Client: The target is bacterial 2-amino-4-hydroxy-6-hydroxymethyldihydropteridine pyrophosphokinase.

Target sequence: MPVVYLGIGSNLGIREDNCLMAISLLEENGLKITKRSAMHETTPWGVRDQPKFINMAIEAETDISPLELLLLIKKIEGDMGRQPAVKWGPRVIDIDILLYGDMLLCEADLTIPHPLMQEREFVLRALSEIAPDIMHPVLGKTMKELFDAIAAVPEGQRGKK

Starting nanobody, numbered sequentially along the chain: EVQLVESGGGVVQPGRSLRLSCAASGFTISDYSMHWVRQAPGKGLEWIGNISWTGIKIYNPSLKSLVTISRDDSTNTLYLQMNSLRAEDTAIYYCARAGRGDGFSLRLFDYLDYWGKGTLVTVSS

Backbone model:
Amino acid sequence: MPVVYLGIGSNLGIREDNCLMAISLLEENGLKITKRSAMHETTPWGVRDQPKFINMAIEAETDISPLELLLLIKKIEGDMGRQPAVKWGPRVIDIDILLYGDMLLCEADLTIPHPLMQEREFVLRALSEIAPDIMHPVLGKTMKELFDAIAAVPEGQRGKK
Amino acid sequence: EVQLVESGGGVVQPGRSLRLSCAASGFTISDYSMHWVRQAPGKGLEWIGNISWTGIKIYNPSLKSLVTISRDDSTNTLYLQMNSLRAEDTAIYYCARAGRGDGFSLRLFDYLDYWGKGTLVTVSS
């Protein structure tokens, strides 16, 4: 069965409970959760008055296709009450596909590997906890290598991300 | 006001090269991940690639050998170099900016918060 990596985040309501609920709903719909990172709090960028995010990553096994997984994710986000809001504003839950095995997919609605994952320290931190040796299939570097590289960027430049 | 304006499109013969420009205003281009996306007639959006605020570039694997993304920070301009153009490269080409909000709002190009109007490239003999 393919091994997939998902990012999970929340900055509205009881954030930790929202992330746990999303994991439960993924399991109910056939994902076998095999690893979970710690939950990390991050400072919002842009809209300064919104609550801080809780972010985590999970490793799971699934036999559904990437498009089917995307549709399941959209359903779970809707069921949890994700509302139209100010763009980049608070959200009950975000679930995103980071990696789907070593697949390279560029479809109109879905890009795998996730095109921003290598730029987001909190993503690389979470993935380094649960899968430090997994290779980014385009960049040819492990999650640990990507995390170490972004962590070495001077703090002033990292704050722009 | 954030704006992105593409230019450099037009009719070009197969096998030729073309460079598209995207002039950005209202923000500093090097502070964001900047993306190129295209839409062929009757098709969905296709991601071409990006250049991150760190300068790291990632391309759609099917286009990697045909395209190069660059930016000029002094003119606040993003570029797409396309080589060996084929009829199937006929499309509207958009530049877009990725938002910098926390969390993983990453589906269906939702992470792209501002888009240009696009520039049409027609590859025709």

Consultant: All structures and binding changes here are computed predictions, not measurements.

Client: What do G103L and L106H, both in the binder's CDR3 loop, do to the strength of the complex?

Consultant: They are predicted to strengthen it. Leu106 rests against target Asp96 and His114. In a shifted pose, His106 sits among target Leu70, Asp96, Ile97 and Leu110 and hydrogen-bonds to the Ile97 backbone, which a leucine side chain cannot do. Leu103, like the glycine before it, only grazes the target. The new bond may help, but neither change is tested alone. Both enter the working design.

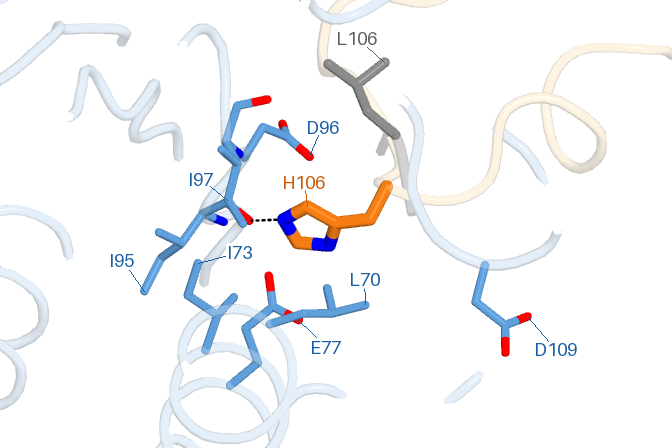
L106H near target Leu70, Asp96 and Ile97, with the old side chain gray, the new one orange and target residues blue. Throughout, dashed lines are the polar contacts of just the one model drawn; the text follows the consensus of the predictions, so the two can differ.

Client: Is the F104L variant, also in CDR3, a weaker or stronger partner for the target?

Consultant: Weaker, the prediction suggests. Phe104 lies against target Asp96, Leu98, His114 and Val123, whereas leucine contacts target Trp88 instead. The smaller side chain probably cannot fill the ring's place. Binder Tyr111 gains a hydrogen bond to target His114, apparently too little to compensate, so Phe104 stays.

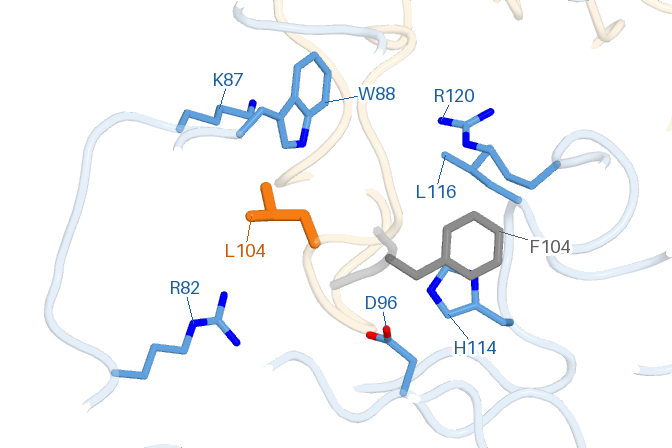
F104L with target Trp88, Asp96 and His114.

Client: Suppose I claim that the S105R variant and the working design bind about equally. True or false?

Consultant: False; the variant is predicted to bind worse. The backbone of Ser105 in CDR3 hydrogen-bonds to target His114. Arginine loses that bond and brings its positive charge near target Arg91, where repulsion is likely. Neighboring binder His106 also loses its hold on target Ile97. Serine is kept.

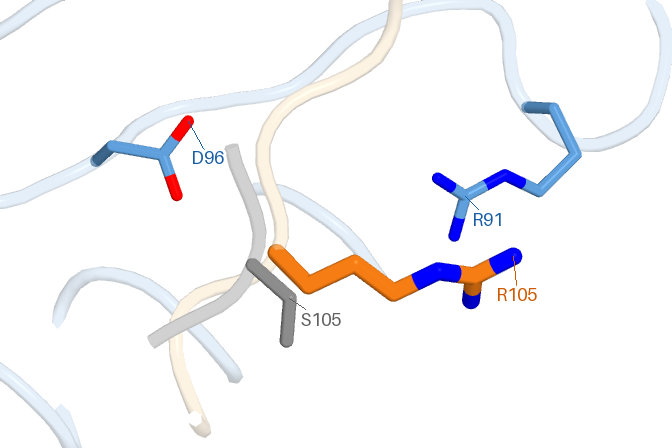
S105R with target Arg91 and Asp96.

Client: What's the binding verdict on F104W with Y111M, both in CDR3?

Consultant: Unfavorable: weaker predicted binding. Trp104 keeps most of phenylalanine's partners, trading target Leu98 for Phe122. Met111 keeps tyrosine's contacts with target Trp88 and Leu116 and adds His114. However, binder His106 lets go of target Ile97, while its backbone bonds to target Asp96. The larger ring may displace the loop, though this round cannot separate the changes. Neither is kept.

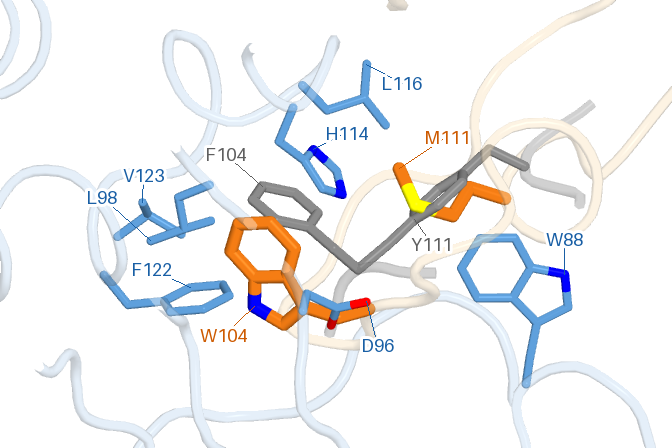
F104W and Y111M with target Trp88, Leu98, His114, Leu116 and Phe122.

Client: Is S33R in CDR1, together with G99F in CDR3, deleterious to binding?

Consultant: Yes, severely so in the prediction. Ser33 lightly touches target Leu116 and Glu119, and Gly99 brushes target Trp88 and Arg120. The variant cannot be placed reliably on the target, so its contacts are unknown. Bulky replacements for small residues may simply lack room. Both are discarded.

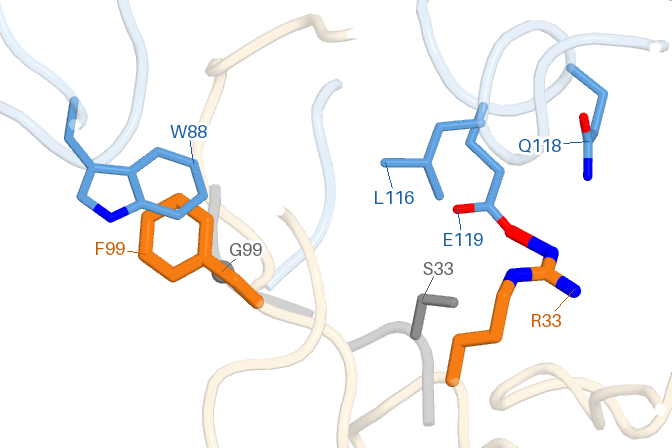
S33R and G99F with target Trp88, Leu116 and Glu119.

Client: How do S52Q in CDR2 and Y111R affect the strength of the complex?

Consultant: They are predicted to weaken it greatly. Ser52 sits against target Glu119, and Tyr111 against target Trp88 and Leu116. No trustworthy arrangement emerges for the variant. Glutamine could crowd its site, or arginine could be a poor match for the nonpolar surface beneath the tyrosine ring. The working design stands.

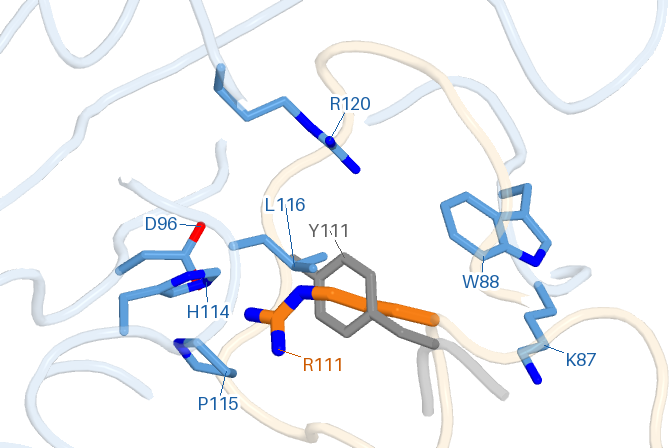
Y111R with target Trp88, His114 and Leu116.

Client: Does W53N in CDR2, with F109V in CDR3, make a weaker or stronger partner?

Consultant: Weaker, as modelled. Trp53 leans on target Ile150 and Arg158, while Phe109 has no consistent target contact. The variant's placement is uncertain. Losing tryptophan's broad surface is a plausible cause, but Phe109 might support the loop's shape. Both aromatic residues stay.

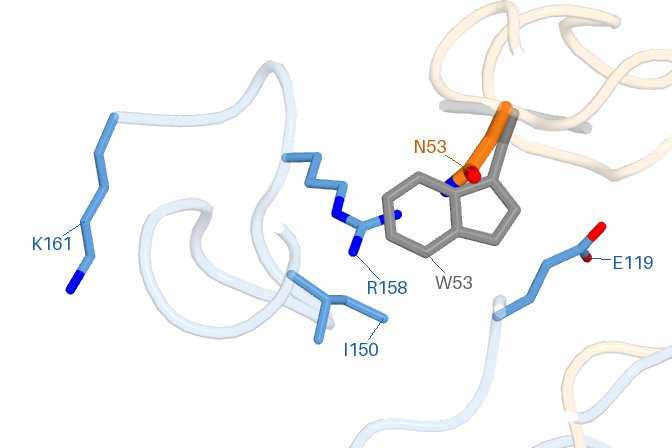
W53N with target Glu119, Ile150 and Arg158.

Client: True or false: H106M leaves binding about the same?

Consultant: False; predicted binding is worse. His106 has its bond to the target's Ile97 backbone and contacts with Leu70, Asp96 and Leu110, while the methionine variant has no dependable pose. Methionine offers nonpolar bulk but cannot donate a side-chain hydrogen bond. This single change suggests that the polar ring matters, and histidine remains.

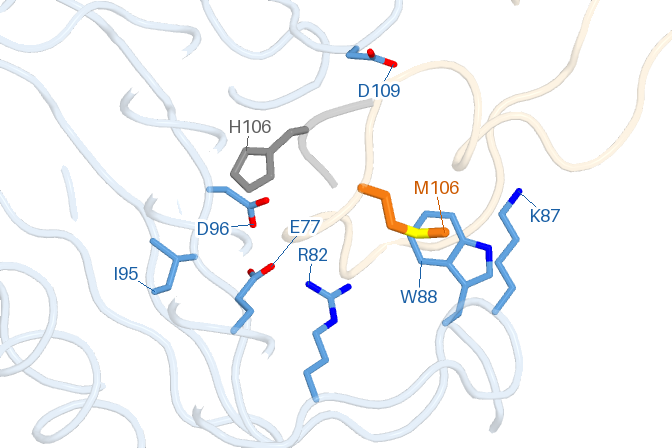
H106M, laid onto the earlier design's pose, with target Glu77, Ile95, Asp96 and Asp109.

Client: What's the verdict on L103G with D110E, both in CDR3?

Consultant: Unfavorable: binding is computed to weaken. Position 103 makes only glancing contacts either way. The backbone of Asp110 hydrogen-bonds to target Lys87, which Glu110 merely skims, and binder His106 again loses target Ile97. Glycine's flexibility or glutamate's extra length could unsettle the loop. Neither change carries forward.

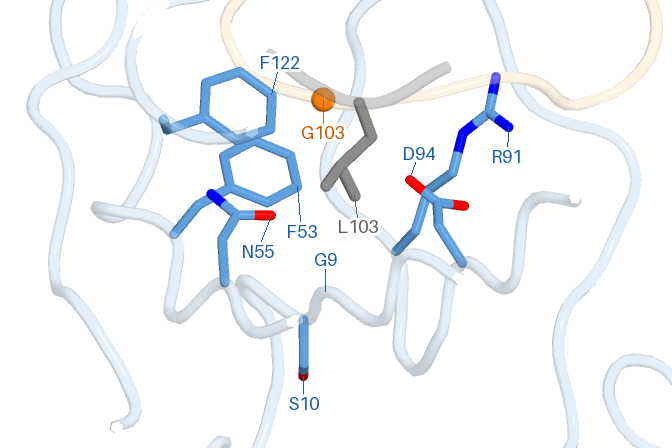
L103G with target Phe53, Arg91, Asp94 and Phe122.

Client: Does pairing R100W with S105R in CDR3 harm binding?

Consultant: Yes, it is predicted to. Trp100 keeps arginine's contact with target Trp45 and lies against Arg120 and Gly159, but loses the hydrogen bond to the Gly159 backbone. Arg105 gives up target His114, touches Lys87 and approaches the positive Arg82 and Arg91. Despite new hydrogen bonds elsewhere, binder His106 parts from target Ile97. This resembles S105R alone, so tryptophan's own effect is unclear. Both are dropped.

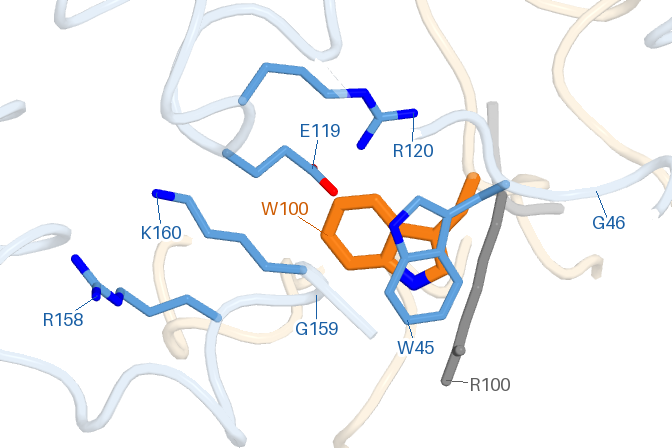
R100W with target Trp45, Arg120 and Gly159.

Client: What do S33R and F104G do to the complex?

Consultant: They weaken it sharply in the prediction, leaving no credible pose. Gly104 removes the ring that meets target Leu98, His114 and Val123, and Arg33 puts a long side chain where serine just reaches target Leu116 and Glu119. Both variants containing S33R fare very poorly, but each includes another change, so blame is unresolved. The working design is unchanged.

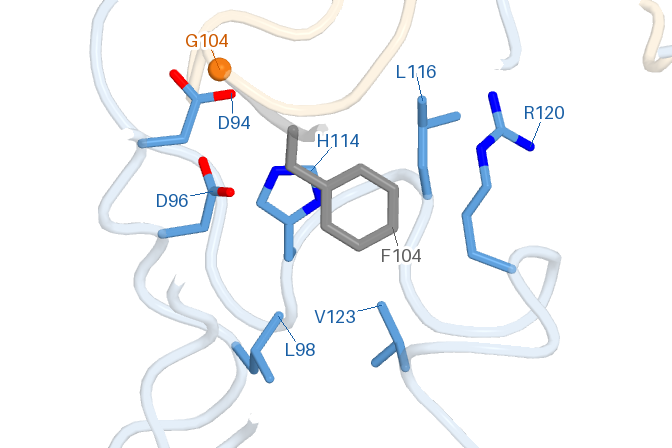
F104G with target Asp96, Leu98, His114 and Val123.

Client: With S52G in CDR2 and L112F in CDR3, is the binder a weaker or stronger partner?

Consultant: Stronger, according to the prediction. Gly52 touches target Glu119 more lightly than serine does, and Phe112 only grazes target Lys87, where leucine has no stable contact. The clearer gains lie elsewhere: binder Trp53 hydrogen-bonds to the target's Glu119 backbone, binder Thr54 meets target Ile150, and binder Tyr32 meets target Trp45. Glycine may let CDR2 settle closer, although the credit belongs to the pair. Both join the working design.

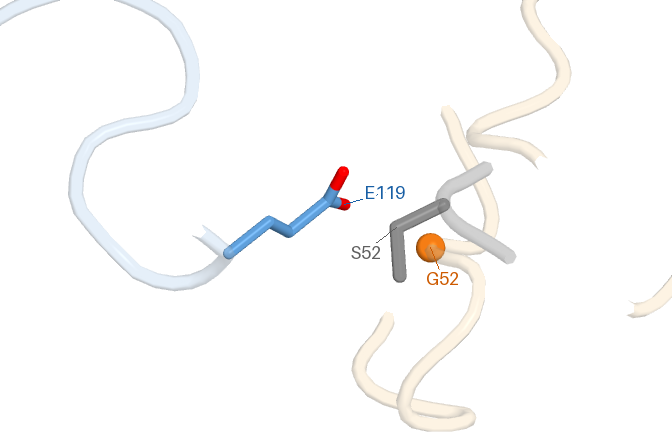
S52G with target Glu119.

Client: My claim is that D110E alone binds about as well as the working design. True or false?

Consultant: False; it is expected to bind far worse. Either residue bonds through its backbone to target Lys87, so the local contacts do not explain it. Farther away, hydrogen bonds to target Glu119 pass from binder Ser33 and Asn50 to binder Trp53 and Thr54, and binder Asp102 loses its backbone bond to target Trp88. Keeping the charge is no guarantee of a harmless change. Asp110 stays.

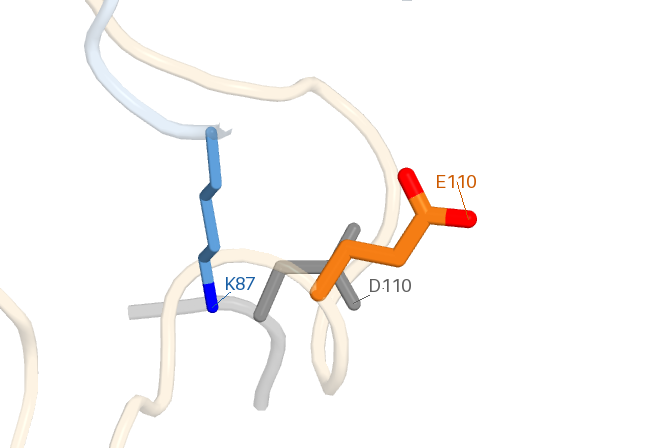
D110E with target Lys87.

Client: And the binding verdict on A98V, at the base of CDR3?

Consultant: Favorable: stronger predicted binding. Alanine scarcely reaches target Leu116, while valine nestles against it, probably filling a small nonpolar gap. Binder Arg100 also gains contacts with target Gly46 and Val47 and a hydrogen bond to the Trp88 backbone. These gains seem to outweigh the losses, which include bonds from binder Asn50 and Gly99 to target Glu119 and Arg120, respectively. Val98 is adopted.

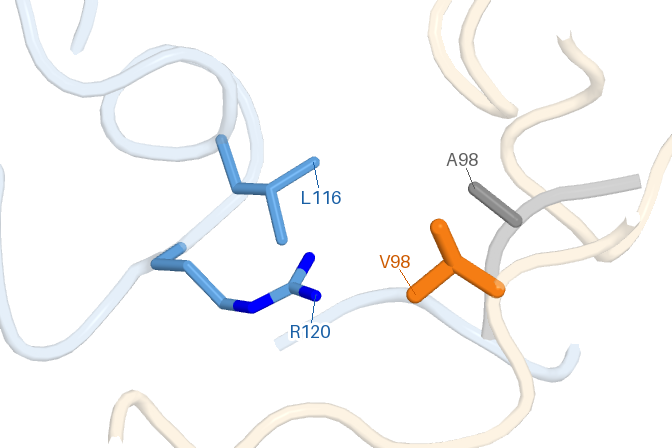
A98V with target Leu116 and Arg120.

Client: Is R107E in CDR3 deleterious?

Consultant: Yes, the predicted loss is large. Arg107 forms a salt bridge with target Asp109. Glutamate reverses the charge and makes only faint contact with target Lys74 and Asp109. Binder Arg100 also loses target Gly46 and Val47, though binder Leu103 and Phe104 gain some packing. The broken charge pair is the likeliest cause, and Arg107 is retained.

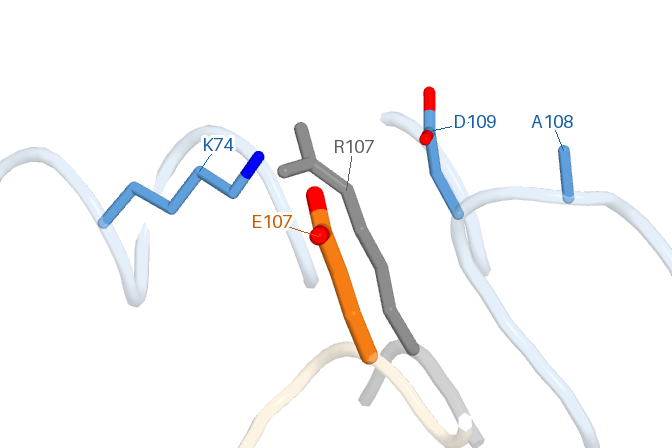
R107E with target Lys74, Ala108 and Asp109.

Client: Which design is best overall?

Consultant: The one carrying S52G, A98V, G103L, L106H and L112F. It is predicted to bind far better than the start, with a confidently modelled interface.

Its sequence: EVQLVESGGGVVQPGRSLRLSCAASGFTISDYSMHWVRQAPGKGLEWIGNIGWTGIKIYNPSLKSLVTISRDDSTNTLYLQMNSLRAEDTAIYYCARVGRGDLFSHRLFDYFDYWGKGTLVTVSS

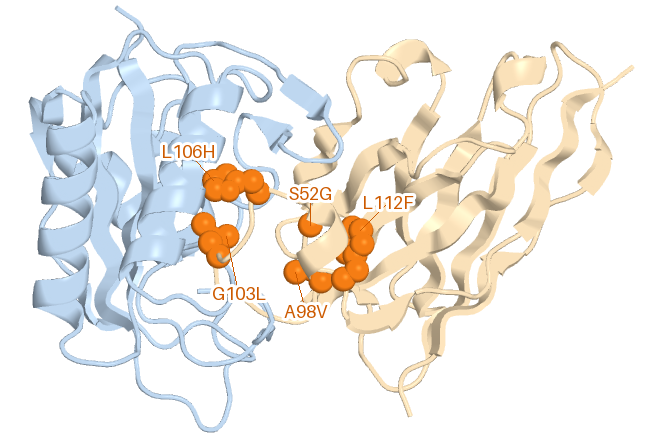
The final complex, with the target pale blue, the binder pale orange and side chains that differ from the start as orange spheres.

Client: What does this target want from a binder?

Consultant: The predictions favor an interface led by CDR3. Single changes support histidine at 106 to bond with the target's Ile97 backbone, a positive side chain at 107 opposite target Asp109, and a compact nonpolar valine at 98 against target Leu116. They also favor serine over arginine at 105, aspartate over glutamate at 110, and phenylalanine over leucine at 104, whose ring ends up against target Trp88 and Arg91.

Less certainly, since the evidence comes from paired changes, they favor glycine at 52 beside target Glu119, leucine at 103 against target Phe122 and Val123, and aromatic rings at 53 and 111, against target Ile150 and Leu116 respectively. They argue against bulk at 33 and 99 together, positive charge at 105, negative charge at 107, and changes that pull binder His106 away from target Ile97.